# Mutating an antibody against a helix-turn-helix protein

The starting design is an antibody Fv that sits against the helices and loops of a helix-turn-helix domain-containing protein from Eubacteriales. All structures and binding effects here are computed, and none has been measured.

Target: MNKYTPPDFETIQKANAGDFAAMQKLLAHYNAYIMFFATHNGVVNYVYAEEIKARLMKAVLKFDIDR

Starting design: VH: QVQLVQSGAEVKKPGASVKVSCRASGYTSGANRISWVRQAPGQGLEWMGWIALFQNIKDYSQKLQGRVTMTTDTSTNTVYMELRTLQSDDTAVYYCARRRSPTSDNEDERHTIVWGQGTTVTVSS VL: DVVMTQSPLSLPVTLGQPASISCRSSQSLQGSDGTTSLNWFQQGPGQSPRRLIYKVSNRLSGVPDRFSGSGSGTDFTLKISRVEAEDVGVYYCMQRLNGEDTFGGGTKVEIK

Modelled complex:
Amino acid sequence: MNKYTPPDFETIQKANAGDFAAMQKLLAHYNAYIMFFATHNGVVNYVYAEEIKARLMKAVLKFDIDR
Amino acid sequence: QVQLVQSGAEVKKPGASVKVSCRASGYTSGANRISWVRQAPGQGLEWMGWIALFQNIKDYSQKLQGRVTMTTDTSTNTVYMELRTLQSDDTAVYYCARRRSPTSDNEDERHTIVWGQGTTVTVSS
Amino acid sequence: DVVMTQSPLSLPVTLGQPASISCRSSQSLQGSDGTTSLNWFQQGPGQSPRRLIYKVSNRLSGVPDRFSGSGSGTDFTLKISRVEAEDVGVYYCMQRLNGEDTFGGGTKVEIK
């Protein structure tokens, strides 16, 4: 999560429901986090970055706010 | 309001595959997480997994892992469920389902489920 | 690996009389957020299932108030206060604790 500002609840709720635009906003919010873990010695591993994004999206989709 | 329309009934032999489609029509406002549930004759409901239409992200039941593949076609708001290596105990009605209004401010509406009409798959030698 | 057990499997009921359906889980269904994701579904003859109740006791819009859900932890009950002819069908409890749904085996309600 972004250390200074969490995503707004509406964005989280819509992303949890599978909304495309909301999920993109969520990924953009965490982009610095994603790139930090995908970068090794100043070189971005884009395959790993996509894997991190996929794991984040699946976690969001698997946790059903309205379960 | 959203409606789910499934492909027609299928008769298959053991060892074959079946691919069932589920198309969302009406108001869908971009939120499209679809579950698949099946029901063998005289049996209860069995969850198969879910797929998120736009993200193409899915999770399958452990029982069916390895035999099931779910895919999407966002241009037609359609999800597909393919079950491979069919056996006679795969004979069932296959349903797709989703929440009616997953982002509504009304909690009851978020918990309301829309079901497809069901697709009968018969596996016989 | 949550196992859901329903009883009875078959429940013949006289019209106008109450019906009670039990559902037990192999582990507590209370999530970390304090909610209990126990649902009840109804499936009439030849029909797709429909959700009746979510989070143990919340009736969806359009579900008659003769249906009520209760319970906590591992033990849950669906009650129909006065069974009507339209209530014939199979009732399923369902849990969604960890993102994987598990249905109970079903309880067939019939008019005797």

Numbering runs sequentially along each chain. The heavy-chain CDR-H2 loop covers target Met57, Lys58 and Leu61, while CDR-H1 lies near target Asn16 and Ala17. CDR-H3 reaches target Asp66, and the light chain gathers around the target's last residue, Arg67. Each candidate is compared with the baseline, the best design so far.

## Heavy-chain Gly30Met and Phe54Leu

Gly30 grazes target Gly18, Asp19 and Phe20, and Phe54 rests on Phe20. Do these mutations affect binding? They seem to: predicted binding weakens.

Met30 only brushes Gly18. Leu54 still meets Phe20, but heavy-chain Gln55 loses both target methionines. Added bulk or the lost ring may unsettle this edge.

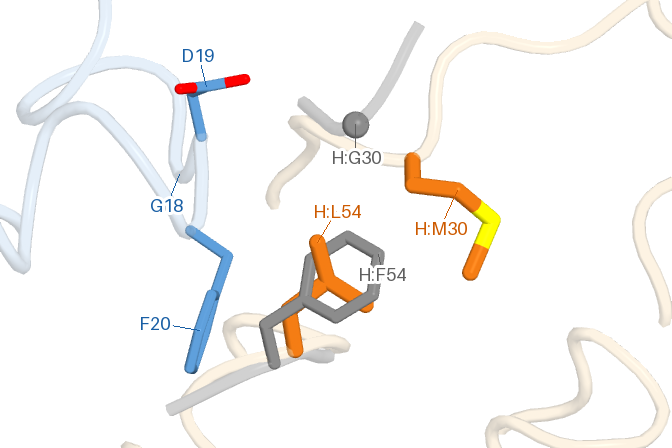
Heavy-chain Gly30Met and Phe54Leu beside target Gly18, Asp19 and Phe20, with old side chains gray, new ones orange and the target blue. Only one of the repeated predictions is pictured each time, with dashes for its possible hydrogen bonds; the text goes by what most predictions agree on, which may be fewer bonds.

## Light-chain Gly31Tyr and Asn98Arg

Gly31 skims target Arg67, and Asn98 skims target Lys62. Good or bad for binding? Good, by prediction, and this candidate becomes the baseline.

Tyr31 packs against Arg67, while Arg98 finds no stable partner. An aromatic face suits arginine's flat, charged tip, making tyrosine the likelier contributor, though neither mutation is tested alone.

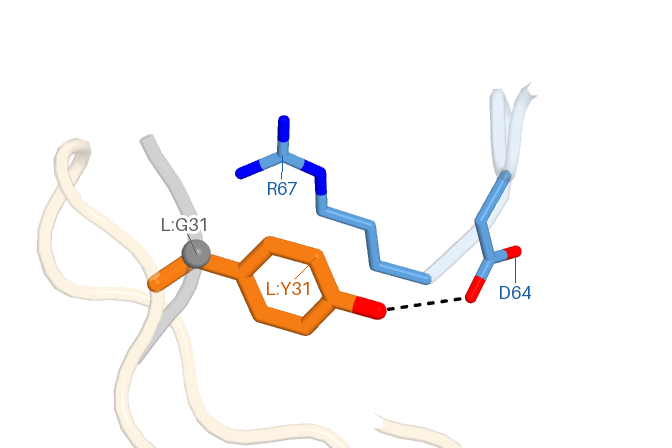
Light-chain Gly31Tyr with target Asp64 and Arg67.

## Heavy-chain Ala31Val and Gln55Lys

Ala31 touches target Gly18. Gln55 hydrogen-bonds to that glycine's backbone and lies against target Met23 and Leu61. True or false: candidate and baseline bind about equally? False; the candidate is predicted to bind far worse.

No reliable pose emerges. Lysine may bring charge into a largely nonpolar patch, or valine may crowd the target loop.

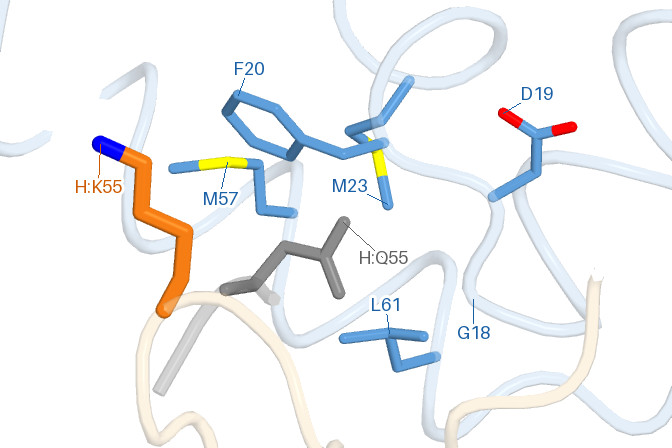
Heavy-chain Gln55Lys with target Gly18, Asp19, Phe20, Met23, Met57 and Leu61.

## Heavy-chain Asp59Gly and light-chain Tyr31Ile

Asp59 forms salt bridges with target Lys58 and Lys62, and Tyr31 leans on target Arg67. Does the binder now attach better? No, it is modelled to attach less well.

Gly59 loses both bridges. Ile31 still touches Arg67, but light-chain Asp33 no longer pairs with it. Losing either the acid or the ring could be responsible.

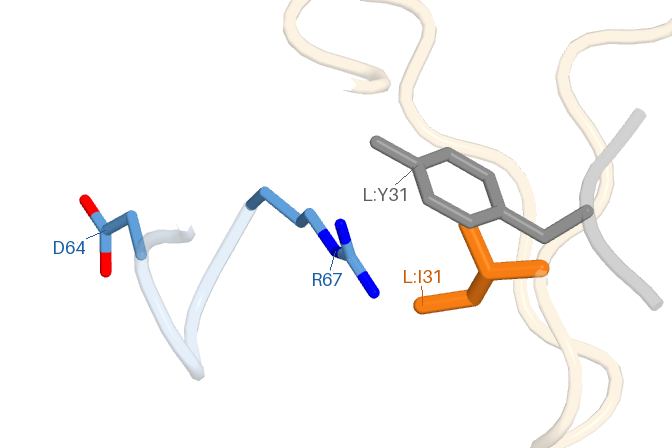
Light-chain Tyr31Ile with target Asp64 and Arg67.

## Heavy-chain Arg99Tyr and Arg110His

Arg99 lightly touches target Asp64 and Asp66, while Arg110 forms a salt bridge with Asp66. Quick check: gain, loss or wash? A predicted loss.

Tyr99 has no lasting contact, and His110 merely grazes target Gln13 and Asp66. Heavy-chain Arg100 picks up a bridge to Asp66, apparently too little to replace two arginines facing an acidic loop.

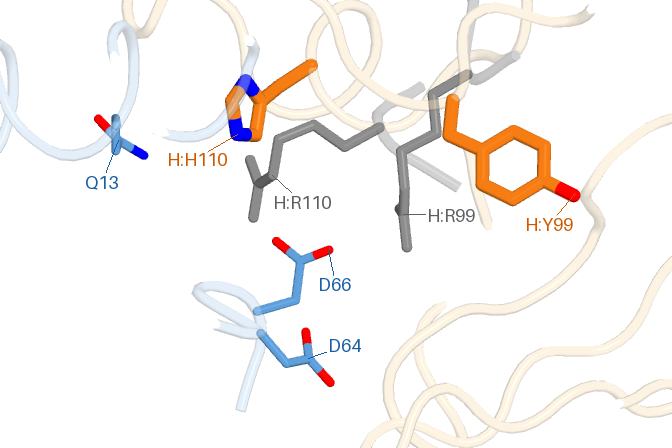
Heavy-chain Arg99Tyr and Arg110His with target Gln13, Asp64 and Asp66.

## Heavy-chain Lys58Tyr and His111Asn

The binder's Lys58 hydrogen-bonds through its backbone to target Lys58. His111 lies against target Asp66 and bonds to its backbone. Is this pair expected to enhance or reduce affinity? It is expected to reduce it.

Tyr58 keeps the backbone bond, whereas Asn111 hardly reaches Asp66. That points to the lost histidine, despite new contacts elsewhere.

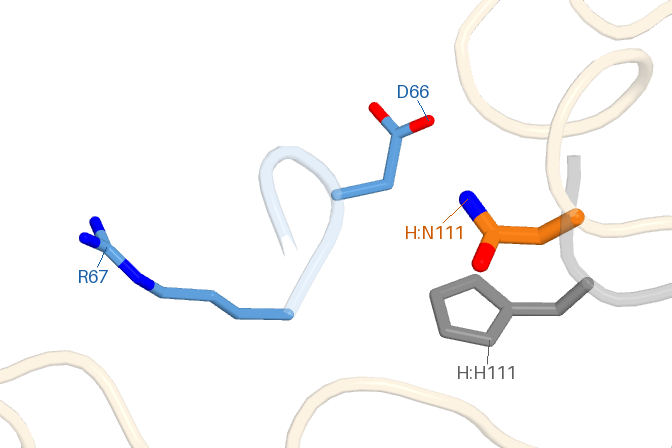
Heavy-chain His111Asn with target Asp66 and Arg67.

## Heavy-chain Gly30Leu and Asp59Ser

Gly30 brushes target Gly18 and Asp19, and Asp59 pairs with target Lys58 and Lys62. Is binding affected? It appears so: predicted binding weakens sharply.

The candidate has no dependable placement. Serine cannot balance the lysines' charge, and leucine may need room that glycine does not.

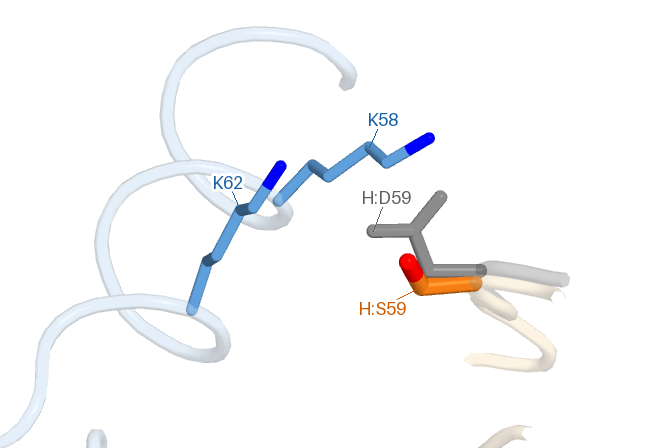
Heavy-chain Asp59Ser with target Lys58 and Lys62.

## Heavy-chain Ile57Val and light-chain Ser37Val

Ile57 nestles against target Met57, Lys58 and Leu61. Ser37 touches target Arg67 and hydrogen-bonds to its backbone. Good or bad for binding? Very bad, in the prediction.

Val57 no longer reaches Met57, and Val37 touches Arg67 without the hydrogen bond. Removing a methyl and a hydroxyl may loosen two separate patches at once.

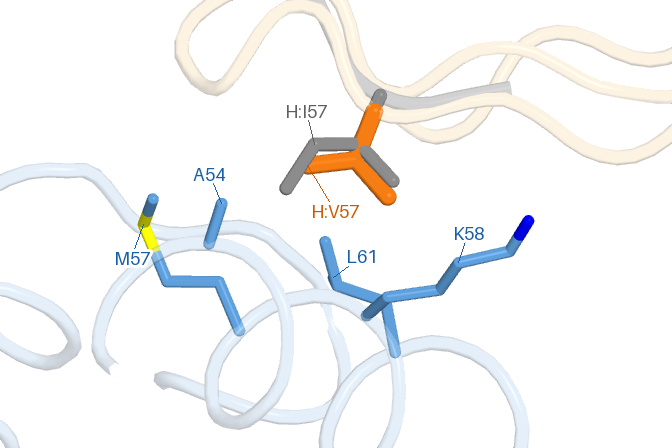
Heavy-chain Ile57Val with target Ala54, Met57, Lys58 and Leu61.

## Heavy-chain Ala52Leu and light-chain Tyr31Val

Ala52 contacts target Leu61, and Tyr31 contacts target Arg67. Suppose candidate and baseline bind about equally: true or false? False; computed binding is worse.

Both replacements keep their partners, but heavy-chain Trp50 loses Leu61, Phe54 loses target Phe20, and Gln55 loses its hydrogen bond. Leucine may wedge CDR-H2 away, while valine offers Arg67 no ring.

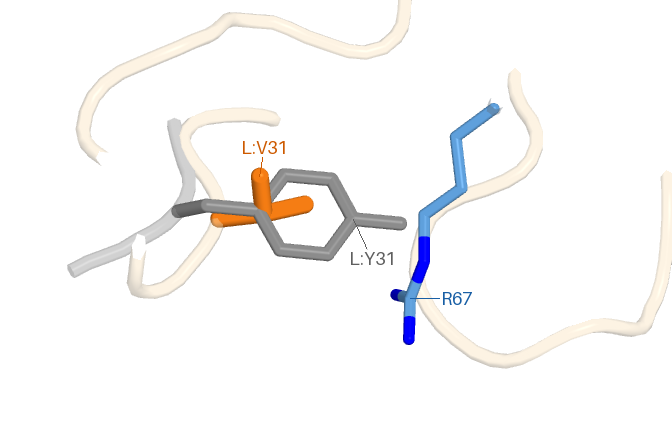
Light-chain Tyr31Val with target Arg67, the old binder laid onto the new pose.

## Heavy-chain Arg33Tyr and Arg110Lys

Arg33 hydrogen-bonds to the backbone of target Asn16 and Leu61, and Arg110 pairs with target Asp66. Could you say whether the binder attaches better? No, it is predicted to attach far less well.

Its position is uncertain. A rigid tyrosine probably cannot reach both backbone sites. Lys110 retains the charge but may miss arginine's geometry.

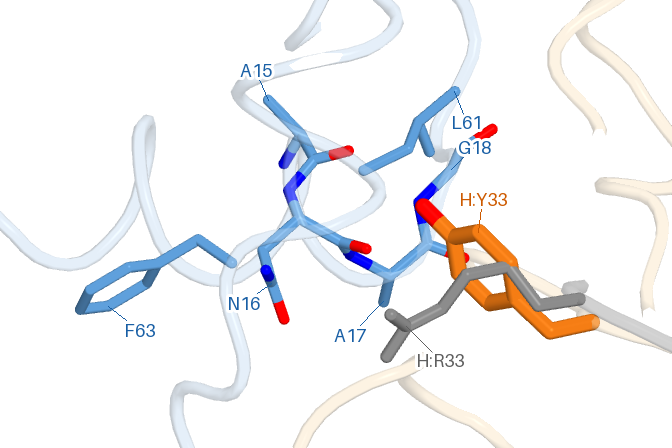
Heavy-chain Arg33Tyr, laid onto the earlier design's pose, with target Ala15, Asn16, Ala17, Gly18, Leu61 and Phe63.

## Heavy-chain Phe54Tyr and light-chain Tyr31Phe

Phe54 meets target Phe20, and Tyr31 meets target Arg67. Gain, loss or wash? A predicted wash, so the baseline stays.

Both new rings keep those contacts. Together with the earlier aliphatic replacements, this suggests that the rings matter more than a hydroxyl.

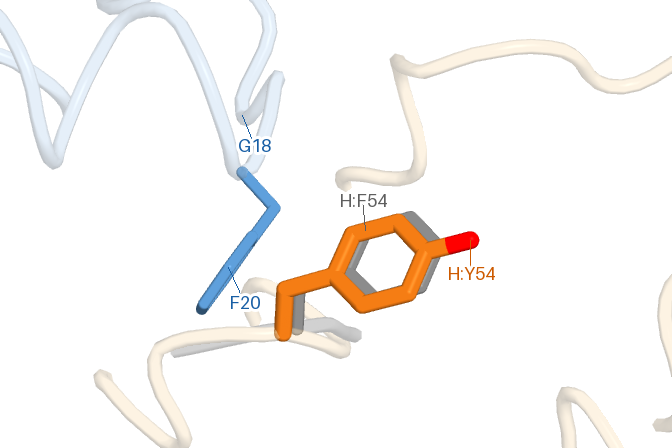
Heavy-chain Phe54Tyr with target Gly18 and Phe20.

## Heavy-chain Ile57Ser and Pro102Trp

Ile57 covers target Met57, Lys58 and Leu61, while Pro102 rests on target Ala17. Should affinity rise or fall? It is expected to fall steeply.

No convincing pose is found. Serine gives up even more hydrophobic surface than valine, and tryptophan may crowd Ala17 or reshape CDR-H3.

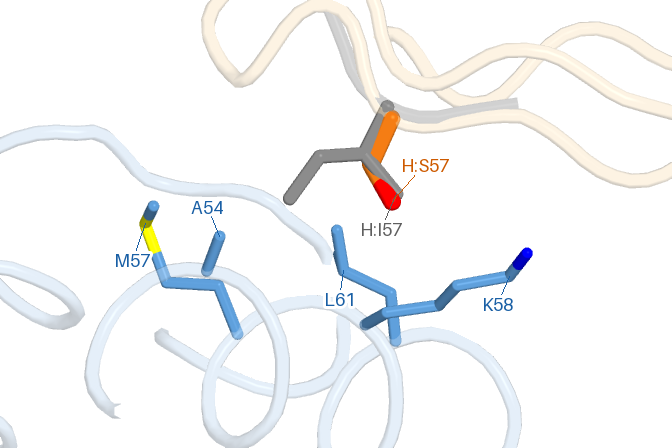
Heavy-chain Ile57Ser with target Ala54, Met57, Lys58 and Leu61.

## Heavy-chain Gly30Asp and light-chain Arg96Ser

Gly30 just reaches target Gly18 and Asp19, and Arg96 lies against target Asp64. Do the mutations alter binding? They seem to: modelled binding is much weaker.

Asp30 presses against the like-charged Asp19, and Ser96 scarcely touches Asp64. Repulsion at one acid plausibly compounds the loss of positive charge at another.

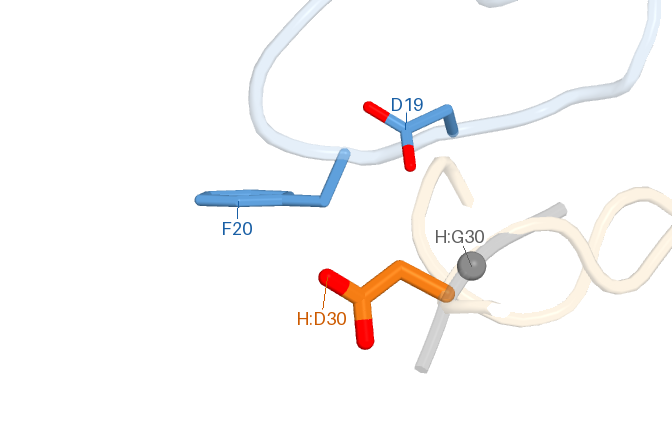
Heavy-chain Gly30Asp with target Asp19 and Phe20.

## Heavy-chain Ala31Leu and Arg110Ser

Ala31 sits on target Gly18, and Arg110 bridges to target Asp66. Good or bad for binding? Bad, as computed.

Leu31 contacts target Ala17, which heavy-chain Pro102 no longer touches. Ser110 loses the salt bridge, although heavy-chain Arg99 gains one. Crowding or the missing arginine could explain the decline.

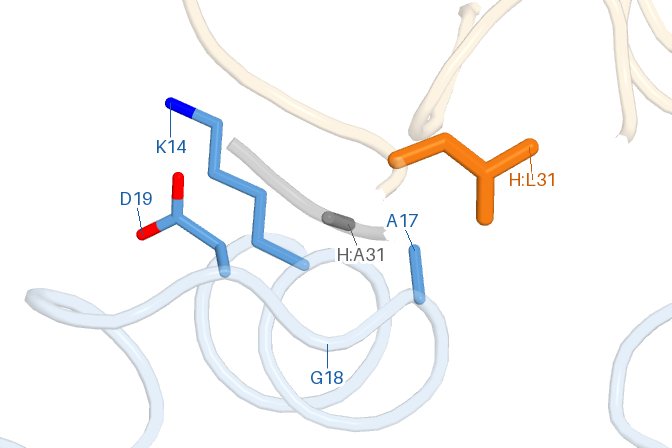
Heavy-chain Ala31Leu with target Lys14, Ala17, Gly18 and Asp19.

## Light-chain Asp33Trp and Ser37Lys

Asp33 forms a salt bridge with target Arg67, and Ser37 bonds to that residue's backbone. True or false: binding stays about equal? False; it is predicted to worsen.

Trp33 finds no steady partner. Lys37 pairs with target Asp64, which light-chain Arg96 stops touching. The new bridge apparently does not repay the lost hold on Arg67.

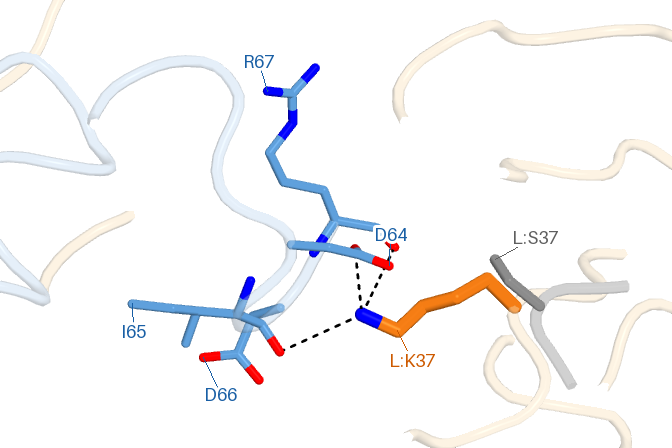
Light-chain Ser37Lys with target Asp64, Ile65, Asp66 and Arg67.

## Heavy-chain Asn32Gln and Arg33Lys

Asn32 shares a backbone hydrogen bond with target Ala17. Arg33 bonds to the backbone of target Asn16 and Leu61 and packs against Leu61. Does the binder attach better? Yes, far better by prediction, making this the new baseline.

Lys33 keeps both backbone bonds but not the packing, and Gln32 only brushes target Ala17 and Gly18. The contacts do not explain the gain, though the slimmer lysine may fit more comfortably.

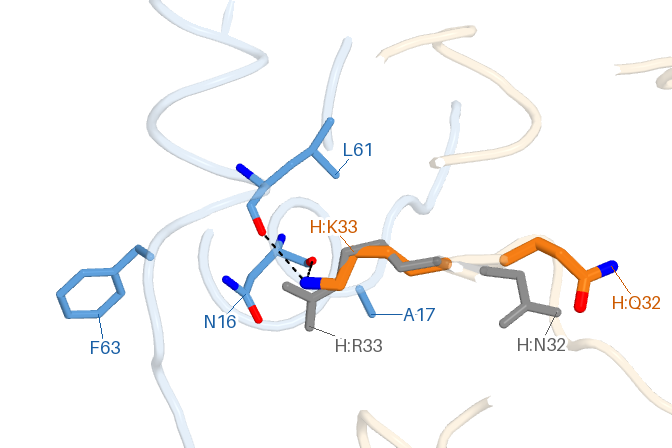
Heavy-chain Asn32Gln and Arg33Lys with target Asn16, Ala17, Leu61 and Phe63.

## Heavy-chain Ser29Ala and light-chain Ser37Asn

Ser29 skims target Asp19, and Ser37 now simply rests on target Arg67. Gain, loss or wash? A computed wash, leaving the baseline unchanged.

Ala29 remains peripheral. Asn37 hydrogen-bonds to target Asp64, and light-chain Lys55 gains a bond to Arg67's backbone. A small polar replacement appears tolerated here.

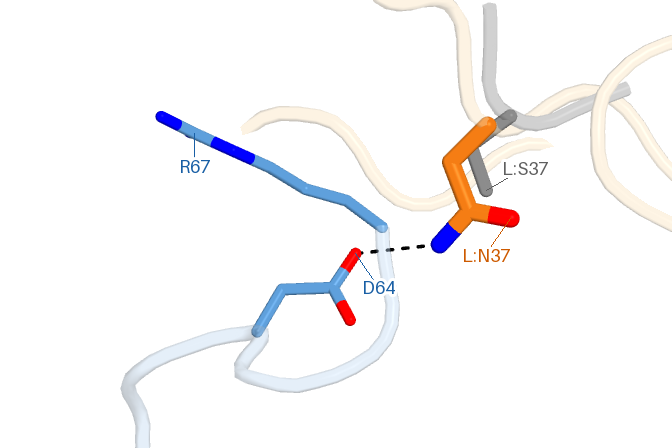
Light-chain Ser37Asn with target Asp64 and Arg67.

## What the predictions favor

The best design carries light-chain Gly31Tyr and Asn98Arg with heavy-chain Asn32Gln and Arg33Lys. It is predicted to bind far better than the start, with a confidently modelled interface.

Final design: VH: QVQLVQSGAEVKKPGASVKVSCRASGYTSGAQKISWVRQAPGQGLEWMGWIALFQNIKDYSQKLQGRVTMTTDTSTNTVYMELRTLQSDDTAVYYCARRRSPTSDNEDERHTIVWGQGTTVTVSS VL: DVVMTQSPLSLPVTLGQPASISCRSSQSLQYSDGTTSLNWFQQGPGQSPRRLIYKVSNRLSGVPDRFSGSGSGTDFTLKISRVEAEDVGVYYCMQRLRGEDTFGGGTKVEIK

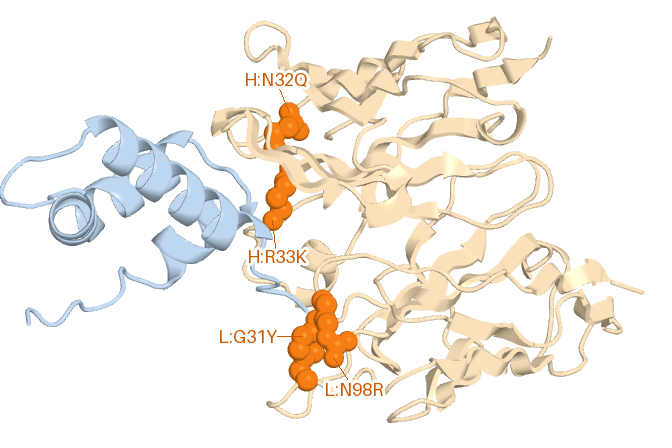
The final complex, target pale blue and binder pale orange, with side chains that differ from the start as orange spheres.

Because mutations come in pairs, individual preferences remain inferences. On the heavy chain, the predictions favor hydrophobic cover around target Leu61 from Trp50, a small Ala52 and a full-length Ile57. They also favor Gln55 beside target Gly18, a ring at position 54 against target Phe20, and Lys33, accompanied by Gln32, reaching the backbone of target Asn16 and Leu61. Heavy-chain Asp59 complements target Lys58 and Lys62, while Arg110 and His111 hold target Asp66.

On the light chain, they favor an aromatic residue at 31, an acid at 33 and a small polar residue at 37 around target Arg67, with Arg96 beside target Asp64.

They disfavor bulk at heavy-chain positions 30, 31 and 52, an acid beside target Asp19, shortening heavy-chain Ile57, and removing the partners of the target's charged residues.